A binder for this site on the bacterial Stage V sporulation protein S (SpoVS) faces a mixed chemical problem. Nonpolar side chains from a helix and the neighbouring strands form a greasy patch, with polar and charged groups close by. Covering the patch keeps hydrocarbon away from water, but any polar group covered along with it needs a new partner.

The target sequence: MNVLKIASTSEASAAAGAVANTFREVGMAELQAIGPKAVNQAVKSIAIARGYLASSGVDLFFTPAFVDVELNEETRTGIRFTVRSRTPALVLRPRHKGGEPPPPRETHAAQAEEWKDI

The starting design, a 66-residue minibinder: SSSDDDDDDDIDELASFLADTMNTAGKGVTPEELEAFRSVARSAKKNGVDEDTIFAAGFKYFFSRS

Predicted complex (target, then binder):
């Protein structure tokens, strides 16, 4: 499993494509960023990828952790992002309860677009 | 720069990135929280902590606090 290294000069939309592709292949993704600009880009990339995957019923979230990275014999502190989905790829409403009619349901894509607009 | 005002400009930039990043993550920070970050960041910078570490610590703290 490859960690996606996000630089301050990375384009968030291009990195988002890599996040979405990794998630589709592996079921999770990991990103690593050092410094304010790179961390900002990493979070934006995850937000954009969440939008790309929303139509598939995926609701991405991330957990951050500190990571020490050796760079040119220097140790720098960054953030590793572990990206997973809160829900299975498709949310199925449980219909177990005595055949109750399901409520009408809506807006998975709208939720993803809303998150992306922040 | 070397003056208190110039150090405040560097700290303001870190805080601005932090606020933007937290808003993007859906976890906005209040002005009071951001001011606390600026105070801690200013002290840390005076003690020789690099800006990458200051930012990472701030991000992790605010991301985890609620």
């Amino acid at each position: 499993m490859n960690v996606l290294k996000i630089a301050s000069t990375s384009e968030a939309s291009a990195a988002a494509g890599a996040v979405a592709n990794t998630f589709r292949e592996v079921g999770m993704a990991e990103l690593q960023a050092i410094g304010p600009k790179a961390v900002n880009q990493a979070v934006k990339s995850i937000a954009i990828a969440r939008g790309y995957l929303a139509s598939s019923g995926v609701d991405l979230f991330f957990t951050p952790a500190f990571v020490d990275v050796e760079l040119n014999e220097e140790t720098r502190t960054g953030i590793r992002f572990t990206v997973r989905s809160r829900t299975p790829a498709l949310v199925l409403r449980p219909r177990h309860k005595g055949g109750e009619p399901p409520p009408p349901r809506e807006t998975h894509a709208a939720q993803a677009e809303e998150w992306k607009d922040i | 720069s070397s003056s208190d005002d110039d150090d405040d400009d560097d700290i303001d930039e870190l805080a601005s990135f932090l606020a933007d990043t937290m808003n993007t993550a859906g976890k906005g920070v209040t002005p009071e929280e951001l001011e606390a970050f600026r105070s801690v960041a200013r002290s840390a910078k005076k003690n020789g902590v690099d800006e990458d570490t200051i930012f990472a610590a701030g991000f992790k703290y605010f991301f985890s606090r609620s």

Every structure and binding outcome here is a computed prediction, not a measurement.

At the start, the binder's first helix lays F17, D20, T21 and T24 along the target helix that carries P36 to K44. Its third helix sets A56, F59, K60 and F63 against the target's strands, while binder D52 pairs with target R76. Each step makes substitutions in the working design, the best binder so far, and is compared with it.

## Step 1: A44R/N47R

Q: Following A44R/N47R, how does the binder compare with the starting design?

A: It is predicted to bind better. In the second helix, A44 has no lasting target contact, whereas R44 reaches target W115. Binder F37 and V40 also settle against that tryptophan, and L14 meets target P36. Position 47 stays free. Arginine's long, flat-ended side chain plausibly suits the indole ring, though the two substitutions are not tested apart. Both carry forward.

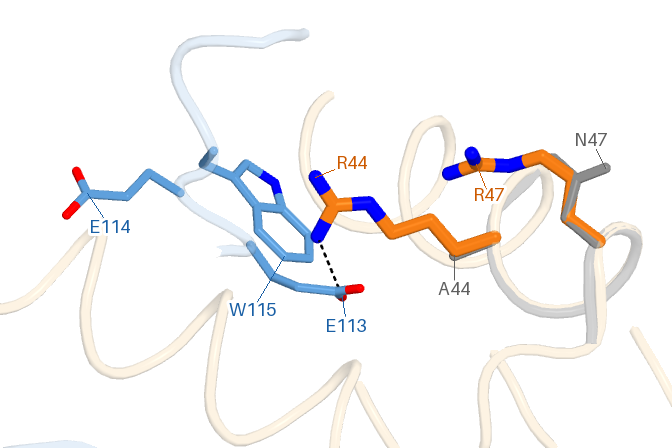
A44R/N47R near target E113, E114 and W115, with the old binder laid onto the new pose, old side chains gray, new ones orange and target residues blue. Each close-up shows one of several predicted models, with close polar atoms joined by dashes; the text follows the consensus of the predictions, so the two can differ.

## Step 2: K60I

Q: Is K60I beneficial, detrimental or neutral?

A: Beneficial, in the prediction. K60, in the third helix, lies against target P64 and F66. Isoleucine keeps both and adds A65. Binder A57 also gains target F66, although V40 leaves target I118. This nonpolar stretch of strand probably prefers a branched hydrocarbon to a flexible chain with a charged tip. I60 joins the working design.

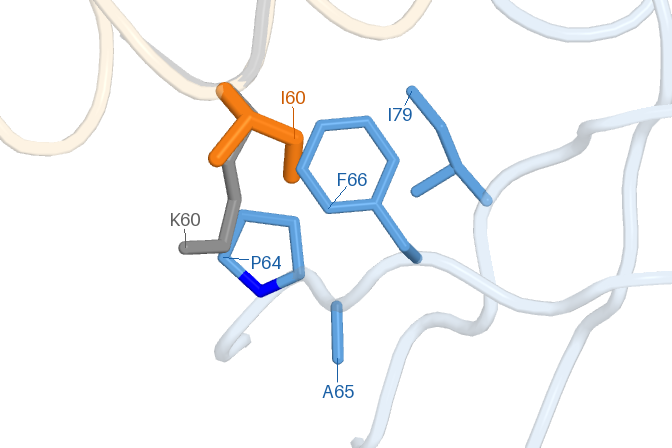
K60I with target P64, A65, F66 and I79.

## Step 3: D20Q/T53Q/F55L

Q: What's the likely effect of D20Q/T53Q/F55L?

A: A large predicted loss in binding, with no reliable placement of the binder. Beforehand, D20 hydrogen-bonds to target N40 and pairs with K44, T53 touches target T77, and F55 covers target P36 and V39. A charge goes, a side chain lengthens and a ring disappears all at once, so the cause stays open. The variant is dropped.

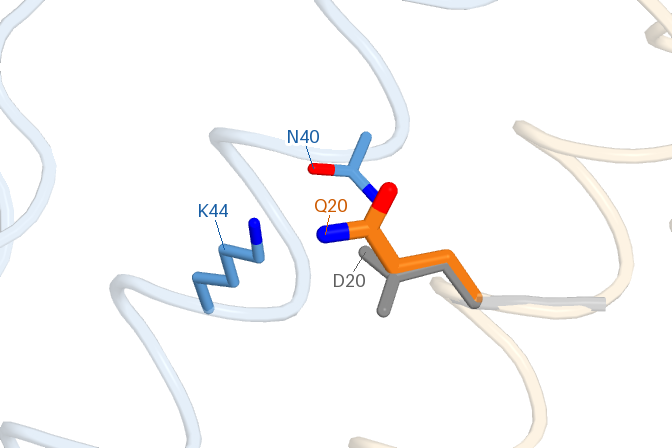
D20Q near target N40 and K44, with the variant laid onto the earlier pose.

## Step 4: T21Y

Q: Following T21Y, how does binding compare with the working design?

A: It is predicted to be far worse. T21, in the first helix, hydrogen-bonds to target N40 and nestles against V43. With tyrosine, no dependable arrangement of the complex emerges. The likely reason is size: a phenol ring needs far more room than threonine and carries its hydroxyl much farther out. T21 stays.

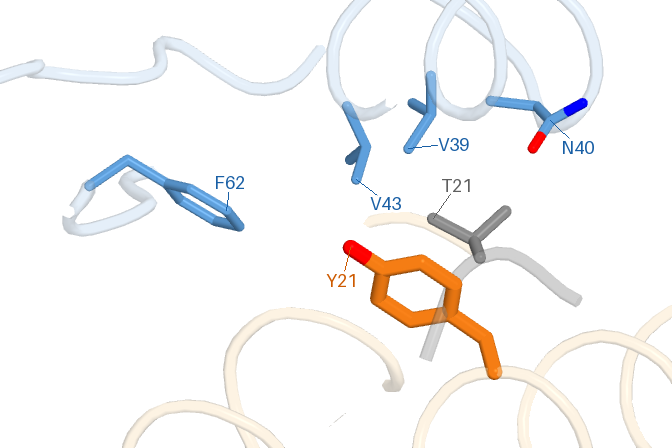
T21Y among target V39, N40, V43 and F62.

## Step 5: F17W/T24D

Q: Which label fits F17W/T24D: beneficial, detrimental or neutral?

A: Strongly detrimental as modelled, and the binder's position becomes uncertain. In the working design, F17 rests on target P36, K37 and N40, and T24 on target V43 and K44. Tryptophan may be too bulky, or aspartate may pay to shed its water beside a valine, despite the nearby lysine. Neither substitution is kept.

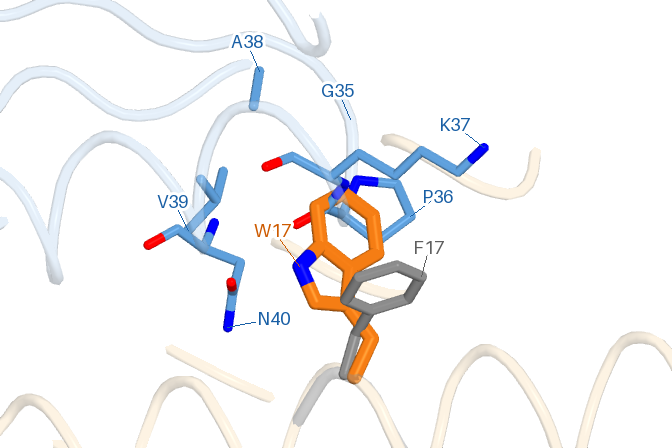
F17W near target P36, K37 and N40, with the variant laid onto the earlier pose.

## Step 6: I11V/M22L/F59L

Q: What is I11V/M22L/F59L likely to do?

A: It is expected to weaken binding. F59 spans target F62, P64, I79 and F81, while L59 reaches only I79. Binder T21 also loses its packing against target N40. Positions 11 and 22 lack stable target contacts before and after, so the lost ring is the leading suspect, though effects within the binder are possible. The working design stands.

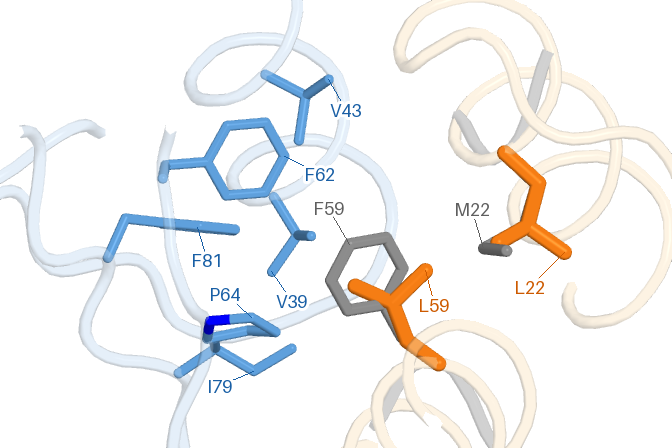
F59L and M22L with target V43, F62, P64, I79 and F81.

## Step 7: D52Q/I60F

Q: With D52Q/I60F, how does the binder compare with the working design?

A: Its computed binding is far worse. D52 lies against target I34 and G35 and forms a salt bridge with R76; neutral glutamine merely grazes that area. F60 keeps the same partners as I60, but the binder shifts, and its T21, T53 and A57 lose packing against target N40, T77 and F66, respectively. The missing charge, the extra bulk or both could be responsible. Neither substitution advances.

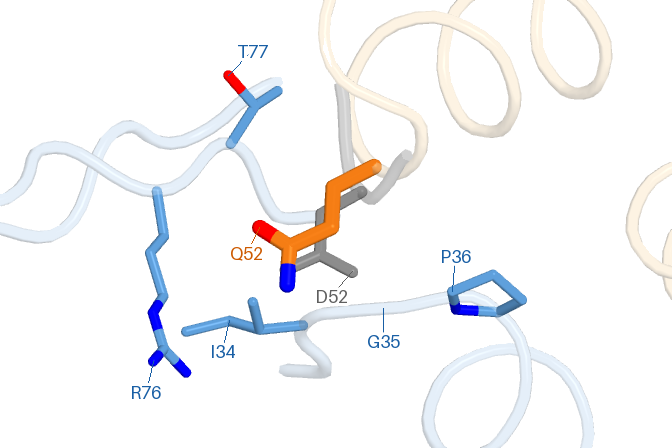
D52Q beside target I34, G35, R76 and T77.

## Step 8: D20W

Q: Is D20W beneficial, detrimental or neutral?

A: Neutral, by prediction. Aspartate's hydrogen bond to target N40 and salt bridge with K44 give way to tryptophan lying against the same residues. Broad surface contact may compensate for the polar links, or those links may be worth little where water competes for them. The working design keeps D20.

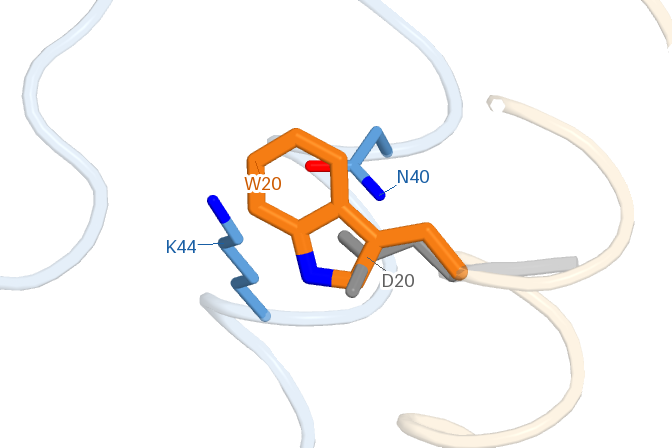
D20W with target N40 and K44.

## Step 9: D7I/D8E/T24I

Q: What's the likely effect of D7I/D8E/T24I?

A: A predicted gain in binding. Positions 7 and 8 have no regular target partners in either form. I24 sits on target V43 and K44, as threonine does, while binder D20 loses its salt bridge to that lysine. Isoleucine might better match the valine and the lysine's hydrocarbon stem, but the contacts do not clearly explain the gain. All three substitutions carry forward.

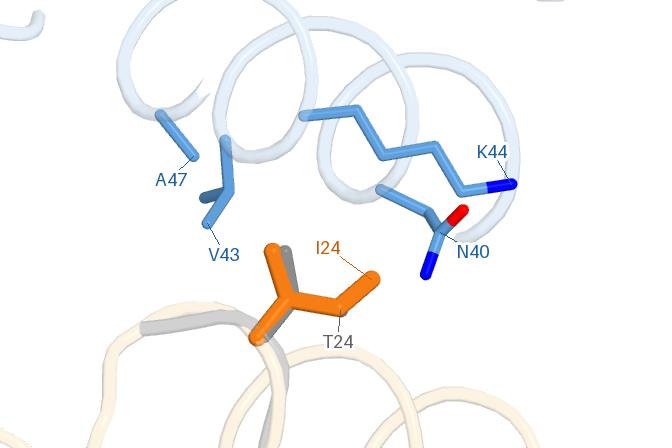
T24I near target V43, K44 and A47, with the old binder laid onto the new pose.

## Step 10: R44K/I54V/Y61E

Q: Following R44K/I54V/Y61E, how does binding compare with the working design?

A: It is predicted to be worse. By now R44 lies against target E114 and W115, forming a salt bridge with the glutamate. Y61 covers target A112, W115 and K116, and I54 brushes the same tryptophan. None of the replacements holds a contact, even the still-positive lysine. Uncovering this patch probably explains the loss, and the variant is discarded.

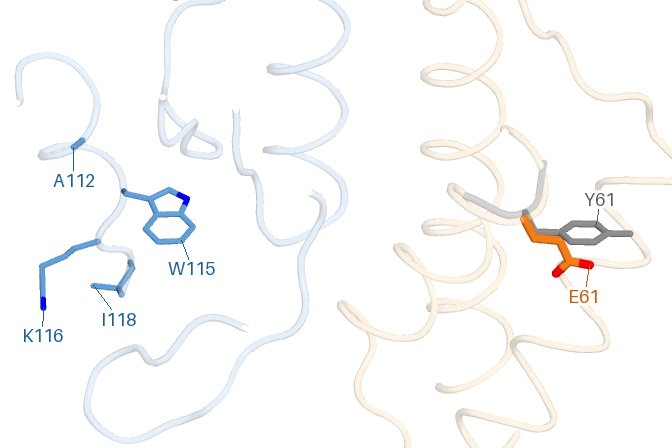
Y61E with target A112, W115, K116 and I118.

## Step 11: A36V/S64W

Q: Beneficial, detrimental or neutral: which describes A36V/S64W?

A: Neutral, as computed. S64 only skims target H108, whereas W64 presses against target T63, P64 and H108 and hydrogen-bonds to the P64 backbone. Meanwhile, V36 loses alanine's contact with target I118. The changes may cancel, or both may matter little; added contacts need not improve a design. Neither is adopted.

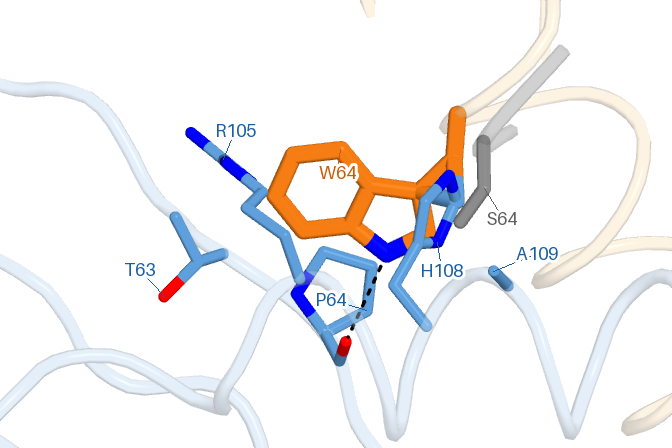
S64W near target T63, P64 and H108.

## Step 12: S64N

Q: What is S64N likely to do?

A: No real change in binding is expected. Serine's glancing touch on target H108 disappears, and asparagine finds no lasting partner. This position, late in the third helix, seems to contribute little. S64 remains.

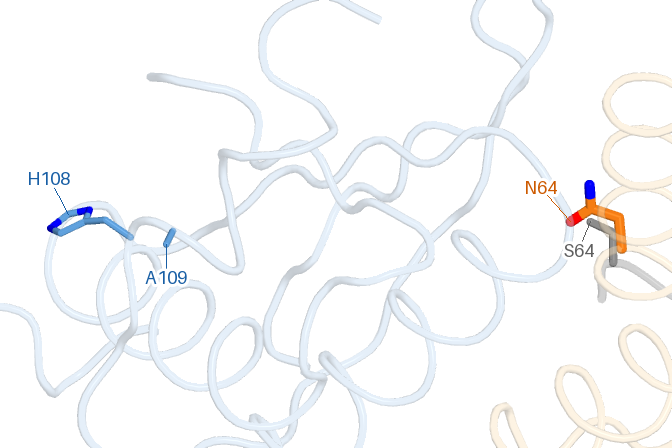
S64N with target H108 and A109.

## Step 13: F17I

Q: After F17I, how does the binder compare with the working design?

A: It is predicted to bind comparably. Isoleucine keeps target P36 but gives up K37 and N40. Elsewhere, binder E13 pairs with target K37 and F59 gains target V39, while T53 leaves target T77. These adjustments may offset the smaller side chain, so the ring appears dispensable. With no gain, F17 stays.

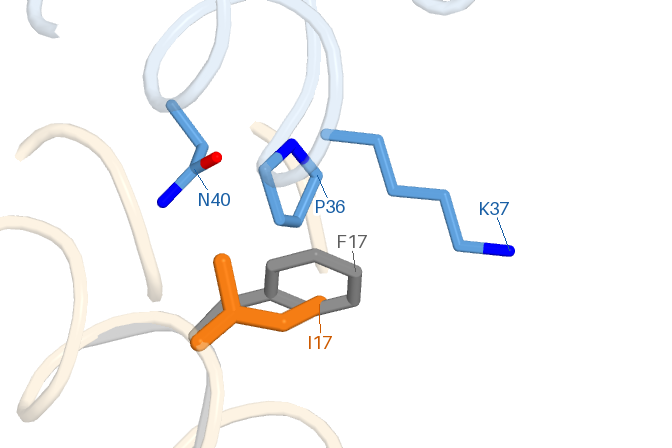
F17I beside target P36, K37 and N40.

## Step 14: F37W/A57I/R65D

Q: Is F37W/A57I/R65D beneficial, detrimental or neutral?

A: Detrimental, in the prediction. F37 and A57 both touch target W115, and the A57 backbone hydrogen-bonds to it. Those links vanish as the binder shifts, leaving I57 with only target F66. Binder T53 loses target T77, F59 gains target V39, and position 65 stays unengaged. The larger side chains may crowd the space that the target's tryptophan occupies. The working design is unchanged.

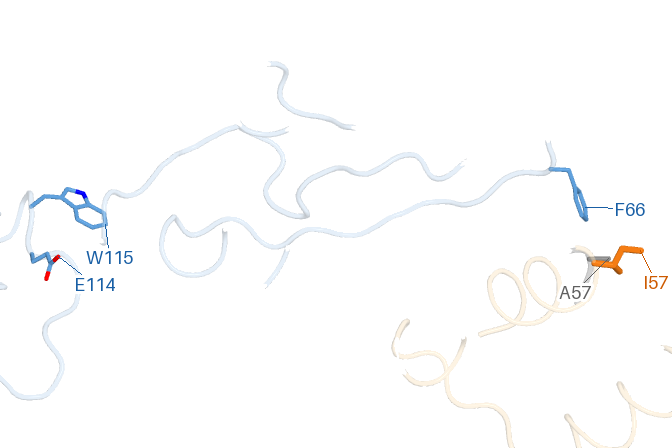
A57I with target F66, E114 and W115.

## Step 15: F17Q/K27E/S64Y

Q: What's the likely effect of F17Q/K27E/S64Y?

A: Modelled binding stays about level. Of phenylalanine's partners, Q17 retains only target P36. Y64 lies on target P64 and hydrogen-bonds to its backbone, while loop position 27 has no settled contact with either charge. Binder T21 gains target V39, and L14 loses target P36. Positions 17 and 64 again look tolerant, but nothing carries forward.

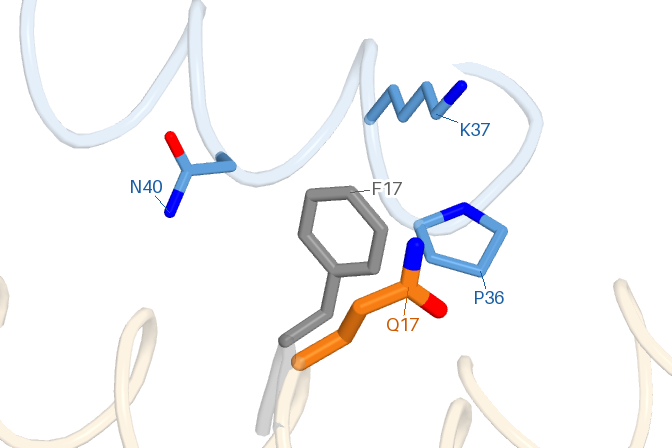
F17Q near target P36, K37 and N40.

## Step 16: I24E/F55V/G58R

Q: Following I24E/F55V/G58R, how does binding compare with the working design?

A: It is predicted to be far worse, without a trustworthy bound structure. Judging from the old contacts, E24 would put a charge beside target V43, V55 would cover less of target P36 and V39, and R58 would add bulk where glycine just grazes target W115. Any of these could hurt, and all are left behind.

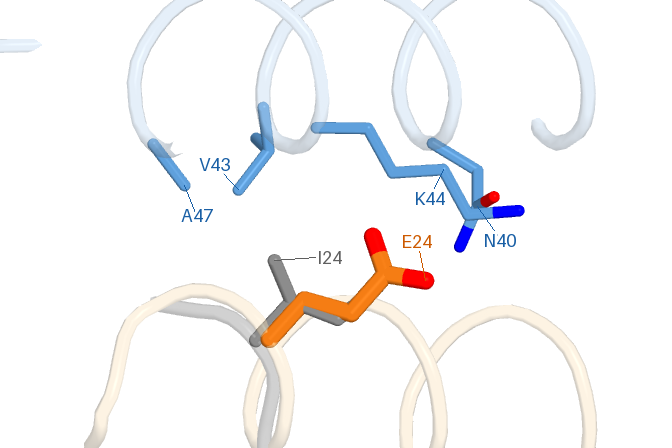
I24E near target V43, K44 and A47, with the variant laid onto the earlier pose.

## Step 17: S66Q

Q: Which label fits S66Q: beneficial, detrimental or neutral?

A: Neutral, as predicted. The binder's last residue makes no persistent target contact as serine or glutamine, so this probably just trades one water-exposed polar group for another. S66 is retained.

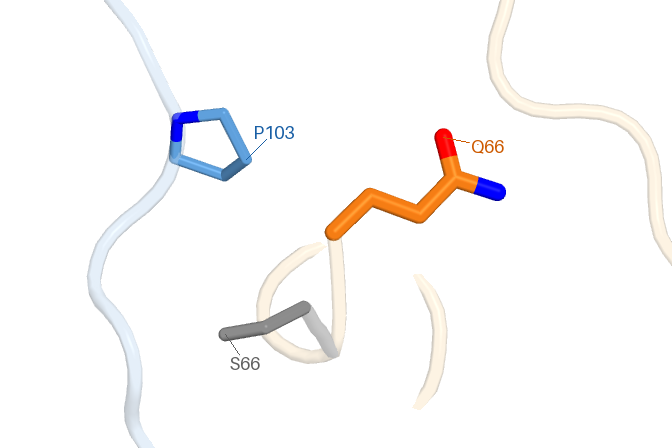
S66Q and target P103, with the old binder laid onto the new pose.

## Step 18: F17L/I24T/S64N

Q: What is F17L/I24T/S64N likely to do?

A: It leaves predicted binding about the same. L17 keeps target P36 and N40, T24 keeps target V43 and K44, and N64 sits free. Binder E13 and D20 gain salt bridges to target K37 and K44, while binder D52 and T53 lose packing on target I34 and T77. Threonine returns here without evident cost, which cautions against crediting step 9 to isoleucine alone. The variant is not adopted.

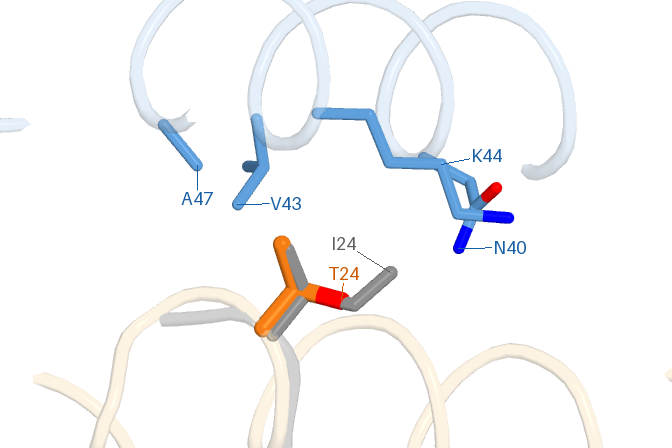
I24T with target N40, V43, K44 and A47.

## What this target wants

The best design overall comes from step 9 and carries D7I/D8E/T24I/A44R/N47R/K60I. It is predicted to bind far better than the start, with a confidently modelled interface.

Its sequence: SSSDDDIEDDIDELASFLADTMNIAGKGVTPEELEAFRSVARSRKKRGVDEDTIFAAGFIYFFSRS

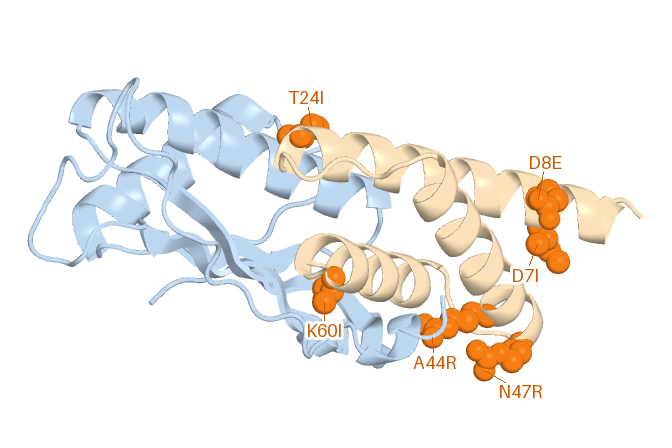
The whole final complex, with the target pale blue, the binder pale orange and side chains that differ from the start as orange spheres.

The predictions favor a nonpolar third-helix face against the target's strands. That means a broad aromatic side chain at binder position 59 and a branched hydrocarbon at 60, supported by A56 and F63. K60I is the only gain isolated to one substitution. Nearby, they appear to favor an acid at binder position 52 for target R76 and phenylalanine at 55 for target P36 and V39, although those inferences, like the one for F59, rest on combined substitutions.

They also favor surrounding target W115 with binder F37, V40, R44 and Y61, with a small A57 leaving room and offering a backbone hydrogen bond. Along the first helix, binder position 21 suits a compact threonine that can hydrogen-bond to target N40, and 24 suits an uncharged threonine or isoleucine. There is more freedom at binder positions 17, 20, 64 and 66, where some quite different side chains leave predicted binding level.

The clearest thing to avoid is a bulky ring at binder position 21. More tentatively, the predictions disfavor acids at 24, shrinking F55 or F59, neutralizing D52, and any combination that strips contacts from target W115.